Study Guide: Binding the HicB Family Antitoxin from Yersinia

The target is a type II toxin-antitoxin system HicB family antitoxin from Yersinia.
Target sequence: MLFSVGLEVHKNTNDMYNIIIPALYAGRTIRVSAIEIKENILTIIREFILLTIESKLNTPDFSIENIKDAGFLAYASYPEYVTYNTWFIIDIGLSSFKGKQQRVSIAIPDFLITRIDYAVQSNHSIYRDRSHFFSEAAQNELAKLVGDKTL
Starting binder, the first incumbent: MSEKENLKAKFDVKEISPKTIKELNEIQKNYLEGKNGKPFSSGDKILKIDLKKGTVNADGFSKEQKEIIKEMLFEWAKKGVAFPLPE

This is the structural model for those sequences.
């Protein structure tokens, strides 16, 4: 899928950049040098898109099929994005999120499985089943590792 | 002013109609998602557009991919959104 990504430099602050992904209703501020942003912009954008999608998959209202990108020319005309003069077009493969599932066998202590099943049952509005619980837990742990890499 | 001395885009984003924006986005999808029967994969590459400078940077793309990008830019130009062709 093609994503439009806006980049803005803070006025009088060369080490701070705002990144916006309008199709995901997501934005962040990063502190990096002009050289680092130039050399790493693709990695930064790709990781931000993927992390944002992974996080949003934990919400009941989010669906991969419903992601719409209106194109950077539309977004650049919006009052909230008028200050974004740099735009990127990037193709991100989403097939890993579109219901491709693998069956895996893992060994987990029986007492932990029992506690997980109780949590799923008690929080049915949040967790559909055991597999959904594990997927969310794994995504949360992966998000911690990505955050630590940006240090 | 500096427009006469530099190659850059000649359009104003605010003057582009919503209908034209939809057409430009469809053109973009057709070329950059390979829907015109010409395979295009950005892979680990990114297309950069600077609306202030009026430039498109396609550095890192192959010669074949740059031709696809140039074709897209030609189609955009027919709709009034003209960028200088990237090298």
């Amino acid at each position: 899928m093609l994503f439009s990504v806006g980049l803005e430099v803070h006025k009088n602050t060369n080490d701070m950049y705002n990144i916006i992904i309008p199709a995901l209703y997501a934005g962040r501020t990063i502190r990096v040098s002009a050289i680092e942003i130039k050399e790493n912009i693709l990695t930064i954008i790709r990781e931000f898109i993927l992390l944002t999608i992974e996080s949003k998959l934990n919400t009941p209202d989010f669906s991969i099929e419903n992601i719409k990108d209106a194109g950077f020319l539309a977004y650049a005309s919006y009052p909230e994005y008028v200050t974004y003069n740099t735009w990127f077009i990037i193709d991100i493969g989403l097939s890993s999120f579109k219901g491709k599932q693998q069956r895996v066998s893992i060994a987990i202590p029986d007492f932990l499985i029992t506690r997980i099943d109780y949590a799923v049952q008690s929080n049915h509005s949040i967790y559909r089943d055991r597999s959904h619980f594990f997927s969310e837990a794994a995504q949360n742990e992966l998000a911690k590792l990505v955050g630590d890499k940006t240090l | 002013m500096s427009e006469k001395e530099n190659l850059k885009a000649k359009f104003d984003v605010k003057e582009i109609s919503p209908k034209t924006i939809k057409e430009l986005n469809e053109i973009q999808k057709n070329y950059l998602e390979g829907k015109n029967g010409k395979p295009f994969s950005s892979g680990d590459k990114i297309l950069k557009i600077d609306l202030k400078k009026g430039t498109v940077n396609a550095d890192g793309f192959s010669k074949e991919q740059k031709e696809i990008i140039k074709e897209m830019l030609f189609e955009w130009a027919k709709k009034g959104v003209a960028f200088p062709l990237p090298e």
Every structure and binding outcome here comes from a prediction model; none has been measured in the laboratory.

Trial 1. Problem: Explain how K to L at position 45, in a binder loop, changes binding to the target. Solution: It is predicted to erode binding badly, so K45 stays. K45 only grazes the target's L42 and I90, while L45 packs against L42 and F88. However, neighboring I46 loses its own packing on those same two residues. Perhaps the new greasy side chain merely competes with I46 for one patch.

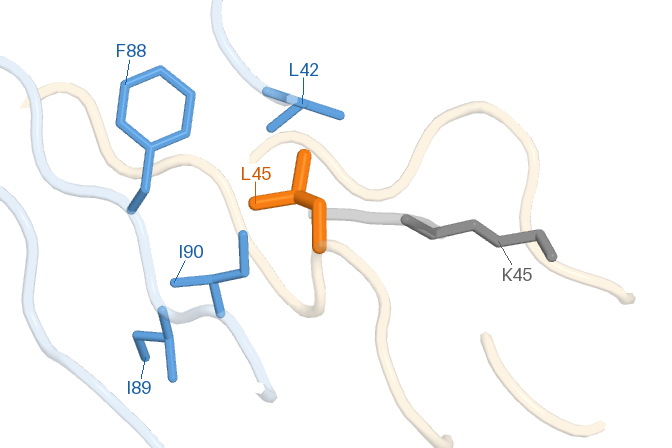
K to L at position 45, with the old side chain gray, the new one orange and the target's L42, F88, I89 and I90 blue. Here and below, any dashes link polar atoms that lie close in one sampled model; the description keeps to bonds found in a majority of the models.

Trial 2. Problem: Is L to R at position 32, on the binder's first helix, a gain or a loss for binding? Solution: Seemingly a heavy loss, by prediction, and L32 is kept. L32 rests on the target's L2 and I89, both apolar. The model cannot place the R32 variant reliably, so its new contacts are unknown. A likely reason is that a charged side chain suits this greasy spot poorly.

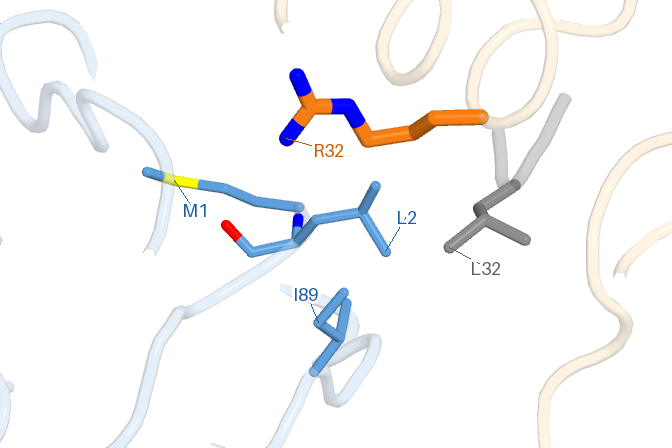
L to R at position 32, laid onto the earlier design's pose, near the target's M1, L2 and I89.

Trial 3. Problem: Report the expected outcome of L to I at position 47, on the binder's first strand, relative to the incumbent. Solution: Likely comparable, so the incumbent is unchanged. L47 pairs backbone to backbone with the target's I89 and also packs on it. I47 keeps the backbone pairing but loses the packing. The strand pairing probably matters more here than the exact shape of the side chain.

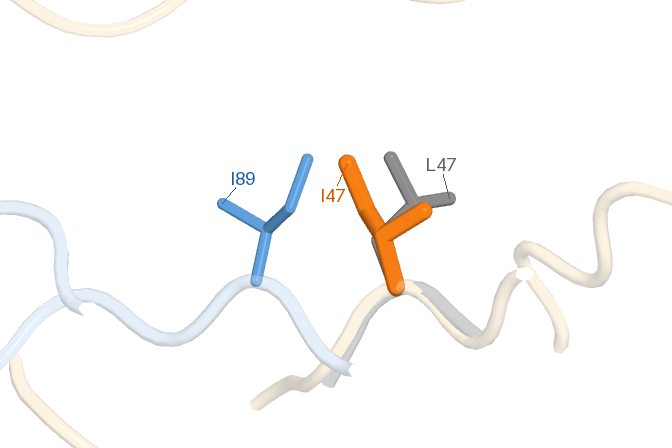
L to I at position 47, beside the target's I89.

Trial 4. Problem: Sort I to K at position 21, on the binder's first helix, into one of three bins: stronger binder, weaker binder or no change. Solution: Stronger binder, by prediction, and K21 joins the incumbent. I21 packs only on the target's A74. K21 touches L73 and A74 and hydrogen-bonds to S77. Nearby, N25 gains contact with A70 and G71, and L51 with F72. Lysine probably suits this spot because it can satisfy a polar neighbor as well as lie along apolar ones.

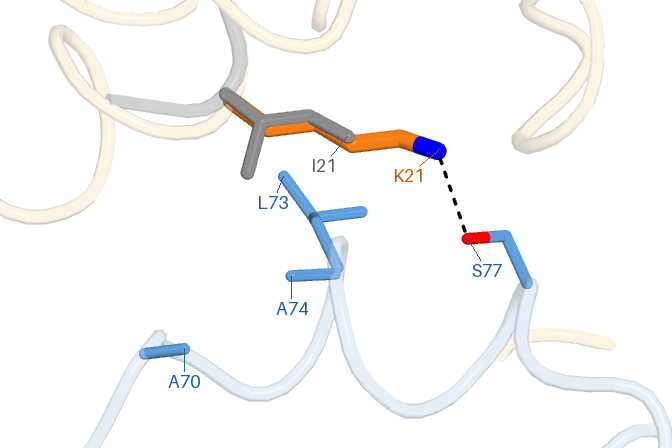
I to K at position 21, with the target's A70, L73, A74 and S77.

Trial 5. Problem: If we introduce V to I at position 13, K to Y at position 48 and I to H at position 49, should we expect the binder to improve? Solution: No, a steep decline is predicted, and all three mutations are dropped. In the incumbent, V13 packs on the target's L73, A76 and S77, K48 on T86 and F88, and I49 on F72 and I89, with a backbone pairing to W87. The variant's pose is too uncertain to show what replaces these. Polar histidine in place of apolar I49 may hurt, but the trial cannot separate the three.

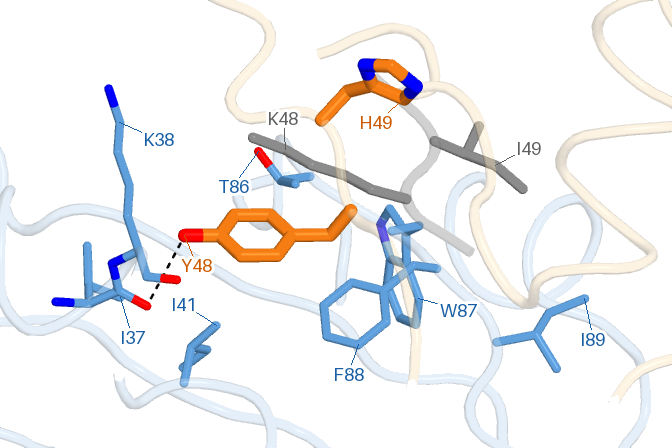
K to Y at position 48 and I to H at position 49, near the target's I37, K38, I41, T86, W87, F88 and I89.

Trial 6. Problem: Explain how N to L at position 36, I to M at position 46 and K to E at position 48 change binding together. Solution: They are predicted to boost it, and all three enter the incumbent. Position 36, in a loop, has no lasting target contact before or after. I46 packs on the target's L42, F88 and I90; M46 keeps these and adds I41 and I45. E48 keeps F88 but gives up T86. Elsewhere, Q28 reaches L2, E33 reaches M1, and the backbone of G34 hydrogen-bonds to D91. Longer, flexible methionine may fill the greasy pocket better, though the credit is shared.

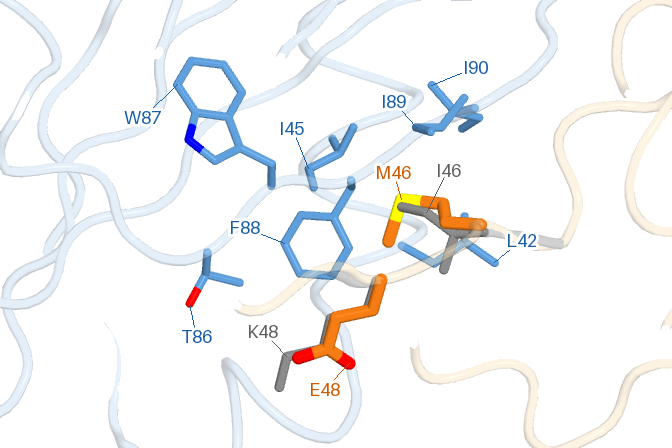
I to M at position 46 and K to E at position 48, with the target's L42, I45, T86, W87, F88, I89 and I90.

Trial 7. Problem: Are D to T at position 44, L to I at position 47 and D to E at position 50 together a gain or a loss? Solution: Seemingly a loss, by prediction, so the incumbent stands. D44 forms a salt bridge with the target's R46; T44 only skims L42 and S125. I47 again keeps its backbone pairing with I89 without the packing. E50 gains packing and a hydrogen bond at T86, where D50 had only a slight touch on N85. The lost charge pair is a plausible cause, not an isolated one.

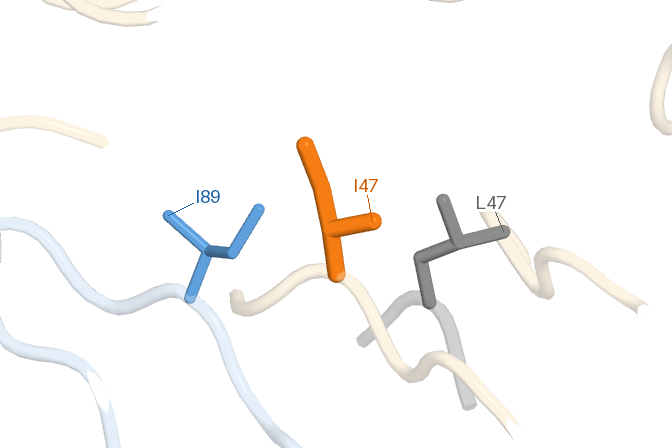
L to I at position 47, beside the target's I89.

Trial 8. Problem: Report the expected outcome of K to Q at position 21, G to K at position 43 and I to V at position 49 relative to the incumbent. Solution: Likely impaired, and none is adopted. Q21 keeps A74 and the hydrogen bond to S77 but loses L73. G43 makes backbone hydrogen bonds to the target's R46 and D91; K43 makes neither. The smaller V49 keeps F72 and the W87 pairing but loses I89. Several small losses may add up, and the trial cannot rank them.

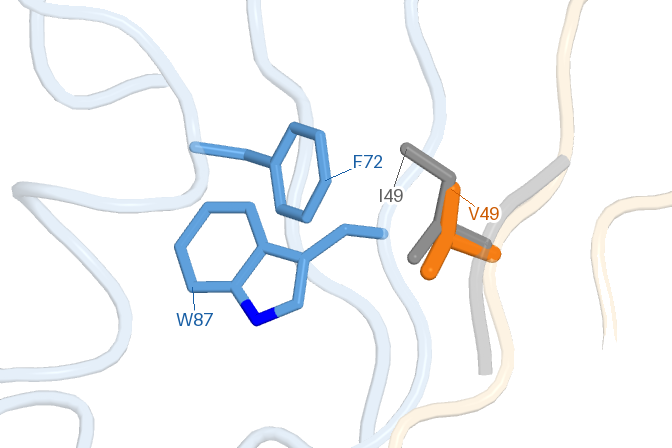
I to V at position 49, with the old binder laid onto the new pose, near the target's F72 and W87.

Trial 9. Problem: Sort the set L to G at position 24, L to W at position 47 and L to Q at position 51 into stronger binder, weaker binder or no change. Solution: Much weaker binder, by prediction, so the three leucines remain. L24 packs on the target's L73, L47 on I89, and L51 on F72, N85 and W87; L47 and L51 also pair through their backbones with I89 and N85. The variant has no trustworthy pose. Glycine, lacking a side chain, and polar glutamine would both be expected to weaken apolar packing.

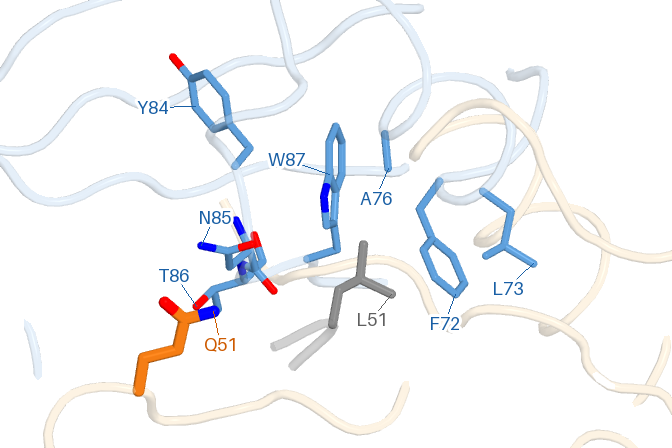
L to Q at position 51, laid onto the earlier design's pose, near the target's F72, L73, A76, Y84, N85, T86 and W87.

Trial 10. Problem: If we introduce E to D at position 33, D to N at position 44 and D to E at position 50, should we expect improvement? Solution: No, a decline is predicted, and the incumbent holds. The shorter D33 keeps the target's L2 but loses M1, and it remains a negative charge near D91. N44 gives up the salt bridge with R46 and only brushes L42. E50 again gains T86. Q28 also loses L2, and G34 its bond to D91. Losing the charge pair may again contribute.

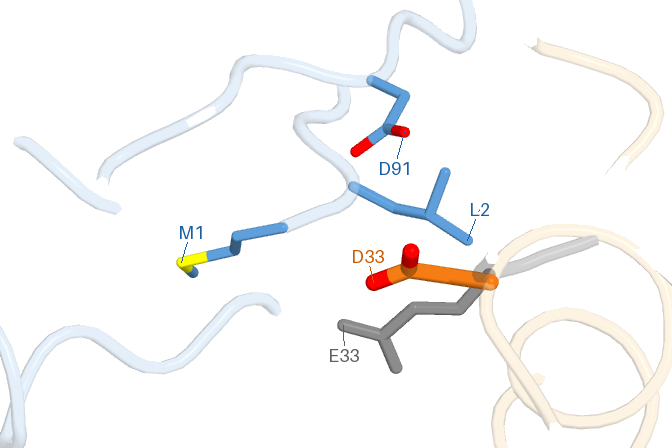
E to D at position 33, with the old binder laid onto the new pose, near the target's M1, L2 and D91.

Trial 11. Problem: Explain how L to F at position 24, on the first helix, changes binding. Solution: It is predicted to erode binding severely, so L24 stays. F24 keeps the target's L73 and adds F72, yet V13 loses S77, and K21 loses both L73 and its hydrogen bond to S77. The bulkier ring probably disturbs its neighbors more than its own extra contact repays.

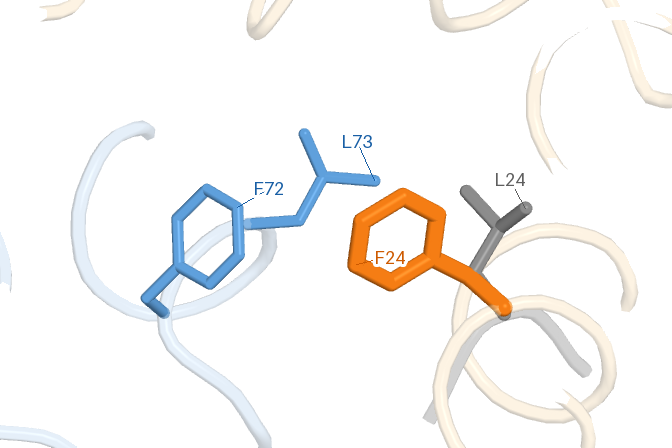
L to F at position 24, with the target's F72 and L73.

Trial 12. Problem: Are I to T at position 16, D to G at position 50 and L to V at position 51 together a gain or a loss? Solution: Seemingly a large loss, by prediction, and the incumbent is untouched. I16 and D50 have only glancing contact with the target's L73 and N85. L51 matters more on paper, packing on F72, N85 and W87 and pairing with N85's backbone. With no dependable pose for the variant, the contacts cannot say which mutation does the harm.

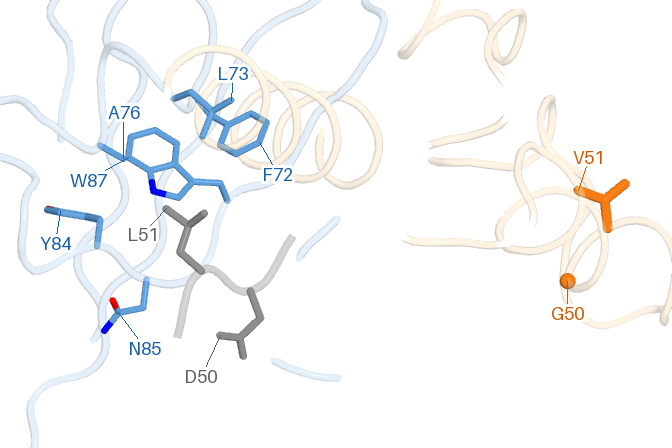
L to V at position 51 and D to G at position 50, laid onto the earlier design's pose, near the target's F72, L73, A76, Y84, N85 and W87.

Trial 13. Problem: Report the expected outcome of F to K at position 11, K to Y at position 21 and G to F at position 43 relative to the incumbent. Solution: Likely far worse, so all three are rejected. K11 loses F11's packing on the target's L73. Y21 packs on L73, A74 and S77 but lacks K21's hydrogen bond. F43 loses both of G43's backbone bonds, to R46 and D91. New contacts from K10 and W76 evidently do not compensate. Swapping apolar F11 for a charge may be part of the cost.

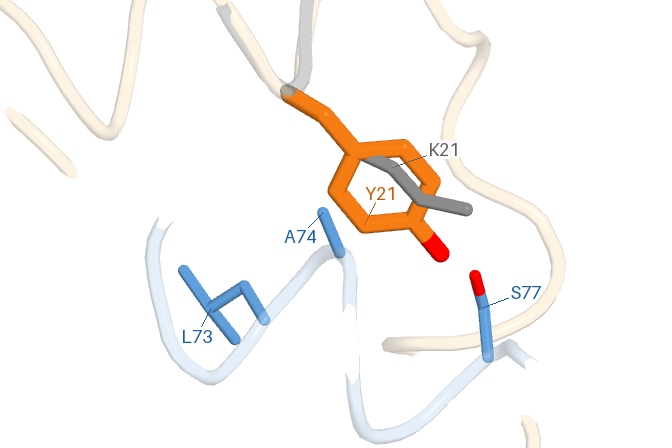
K to Y at position 21, with the target's L73, A74 and S77.

Trial 14. Problem: Sort N to K at position 25, E to L at position 48 and L to E at position 51 into one of the three bins. Solution: Much weaker binder, by prediction, and the incumbent carries on. N25's side chain hydrogen-bonds to the backbone of the target's D69 and A70, E48 packs on F88, and L51 sits against F72, N85 and W87. The variant's pose cannot be trusted. A charge at position 51, among aromatic rings, is a reasonable suspect but not a proven one.

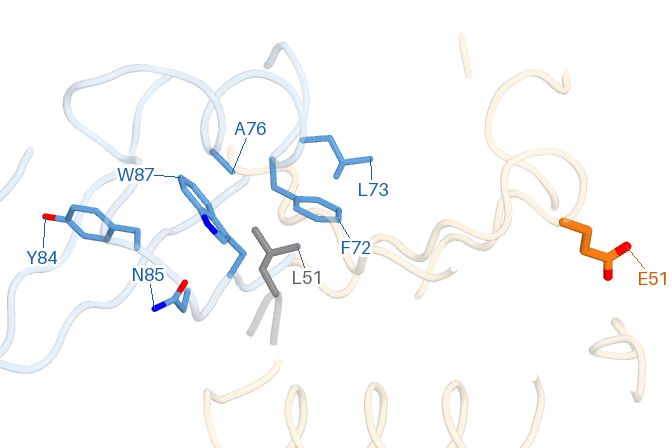
L to E at position 51, laid onto the earlier design's pose, near the target's F72, L73, A76, Y84, N85 and W87.

Trial 15. Problem: If we introduce M to I at position 46, D to V at position 50 and F to R at position 83, should we expect improvement? Solution: No, a sharp decline is predicted, and M46, D50 and F83 remain. M46 packs on the target's I41, L42, I45, F88 and I90, whereas D50 barely meets N85 and F83 has no lasting contact. The shorter I46 may fill the pocket less well, but the variant is not placed clearly enough to tell.

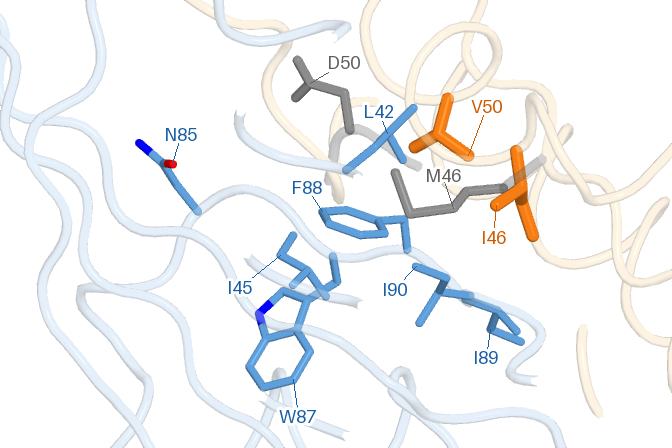
M to I at position 46 and D to V at position 50, near the target's L42, I45, N85, W87, F88, I89 and I90.

Trial 16. Problem: Explain how M to V at position 46, made alone, changes binding. Solution: It is predicted to erode binding greatly, so M46 is retained. V46 still packs on the target's L42, F88 and I90 but loses I41 and I45. V13 and K21 also let go of L73, and N25 of G71. The likely reason is size: valine is too short to cover the whole patch.

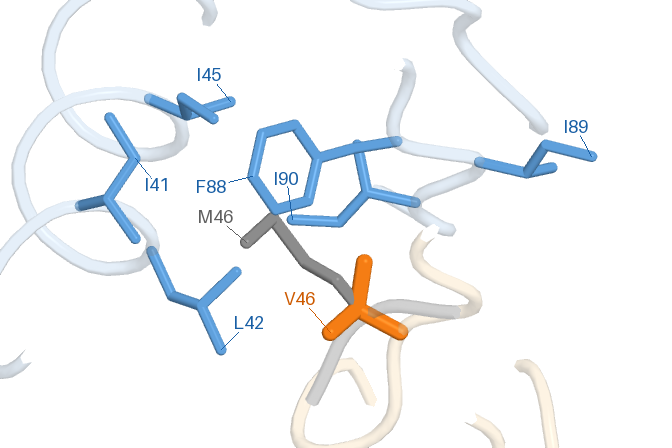
M to V at position 46, with the target's I41, L42, I45, F88, I89 and I90.

Trial 17. Problem: Is K to I at position 14, in a binder loop, a gain or a loss? Solution: Seemingly a large loss, by prediction, and K14 stays. K14 just grazes the target's V82, while I14 packs on S77. In exchange, V13 loses A76 and S77, and E33 loses M1, though its side chain gains a hydrogen bond to L2's backbone. An apolar side chain gains little from polar serine, and V13's losses may outweigh it.

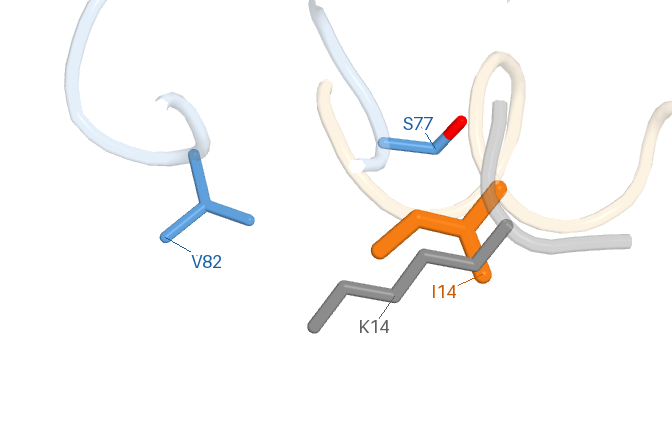
K to I at position 14, with the target's S77 and V82.

The overall best is the incumbent formed in trial 6, carrying K21, L36, M46 and E48. It is predicted to bind far better than the starting design.
Final binder: MSEKENLKAKFDVKEISPKTKKELNEIQKNYLEGKLGKPFSSGDKMLEIDLKKGTVNADGFSKEQKEIIKEMLFEWAKKGVAFPLPE

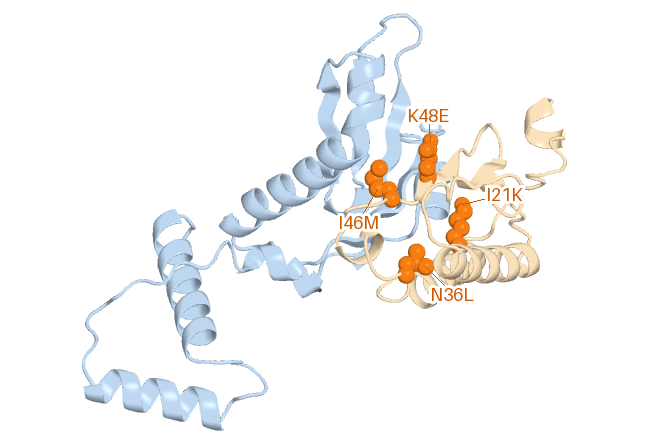
The whole final complex, with the target pale blue, the binder pale orange and the side chains that differ from the start shown as orange spheres.

What this target wants from a binder: the predictions favor an apolar core flanked by a few well-placed polar contacts. At position 46, a long, flexible methionine covers the target's I41, L42, I45, F88 and I90; valine alone falls far short. Position 32 should stay apolar against L2 and I89, since arginine alone fares badly. Position 24 suits leucine against L73, and phenylalanine is too disruptive. Position 47 tolerates leucine or isoleucine while the strand pairing with I89 holds.

At position 21, lysine beats isoleucine by serving L73, A74 and S77 together. Other lessons are less certain because mutations came together. Keeping apolar residues at 49 and 51, near F72 and W87, looks prudent, as does keeping glycine at 43 for its backbone bonds and aspartate at 44 facing R46. Both losses of that aspartate also included D to E at position 50, so the blame is unsettled. Glutamate at 48 arrived within a winning set but is not proven on its own.

Avoid charge in the greasy patches, and avoid adding apolar bulk at the edges: at positions 14 and 45, new packing comes with losses by neighboring residues and a much poorer prediction.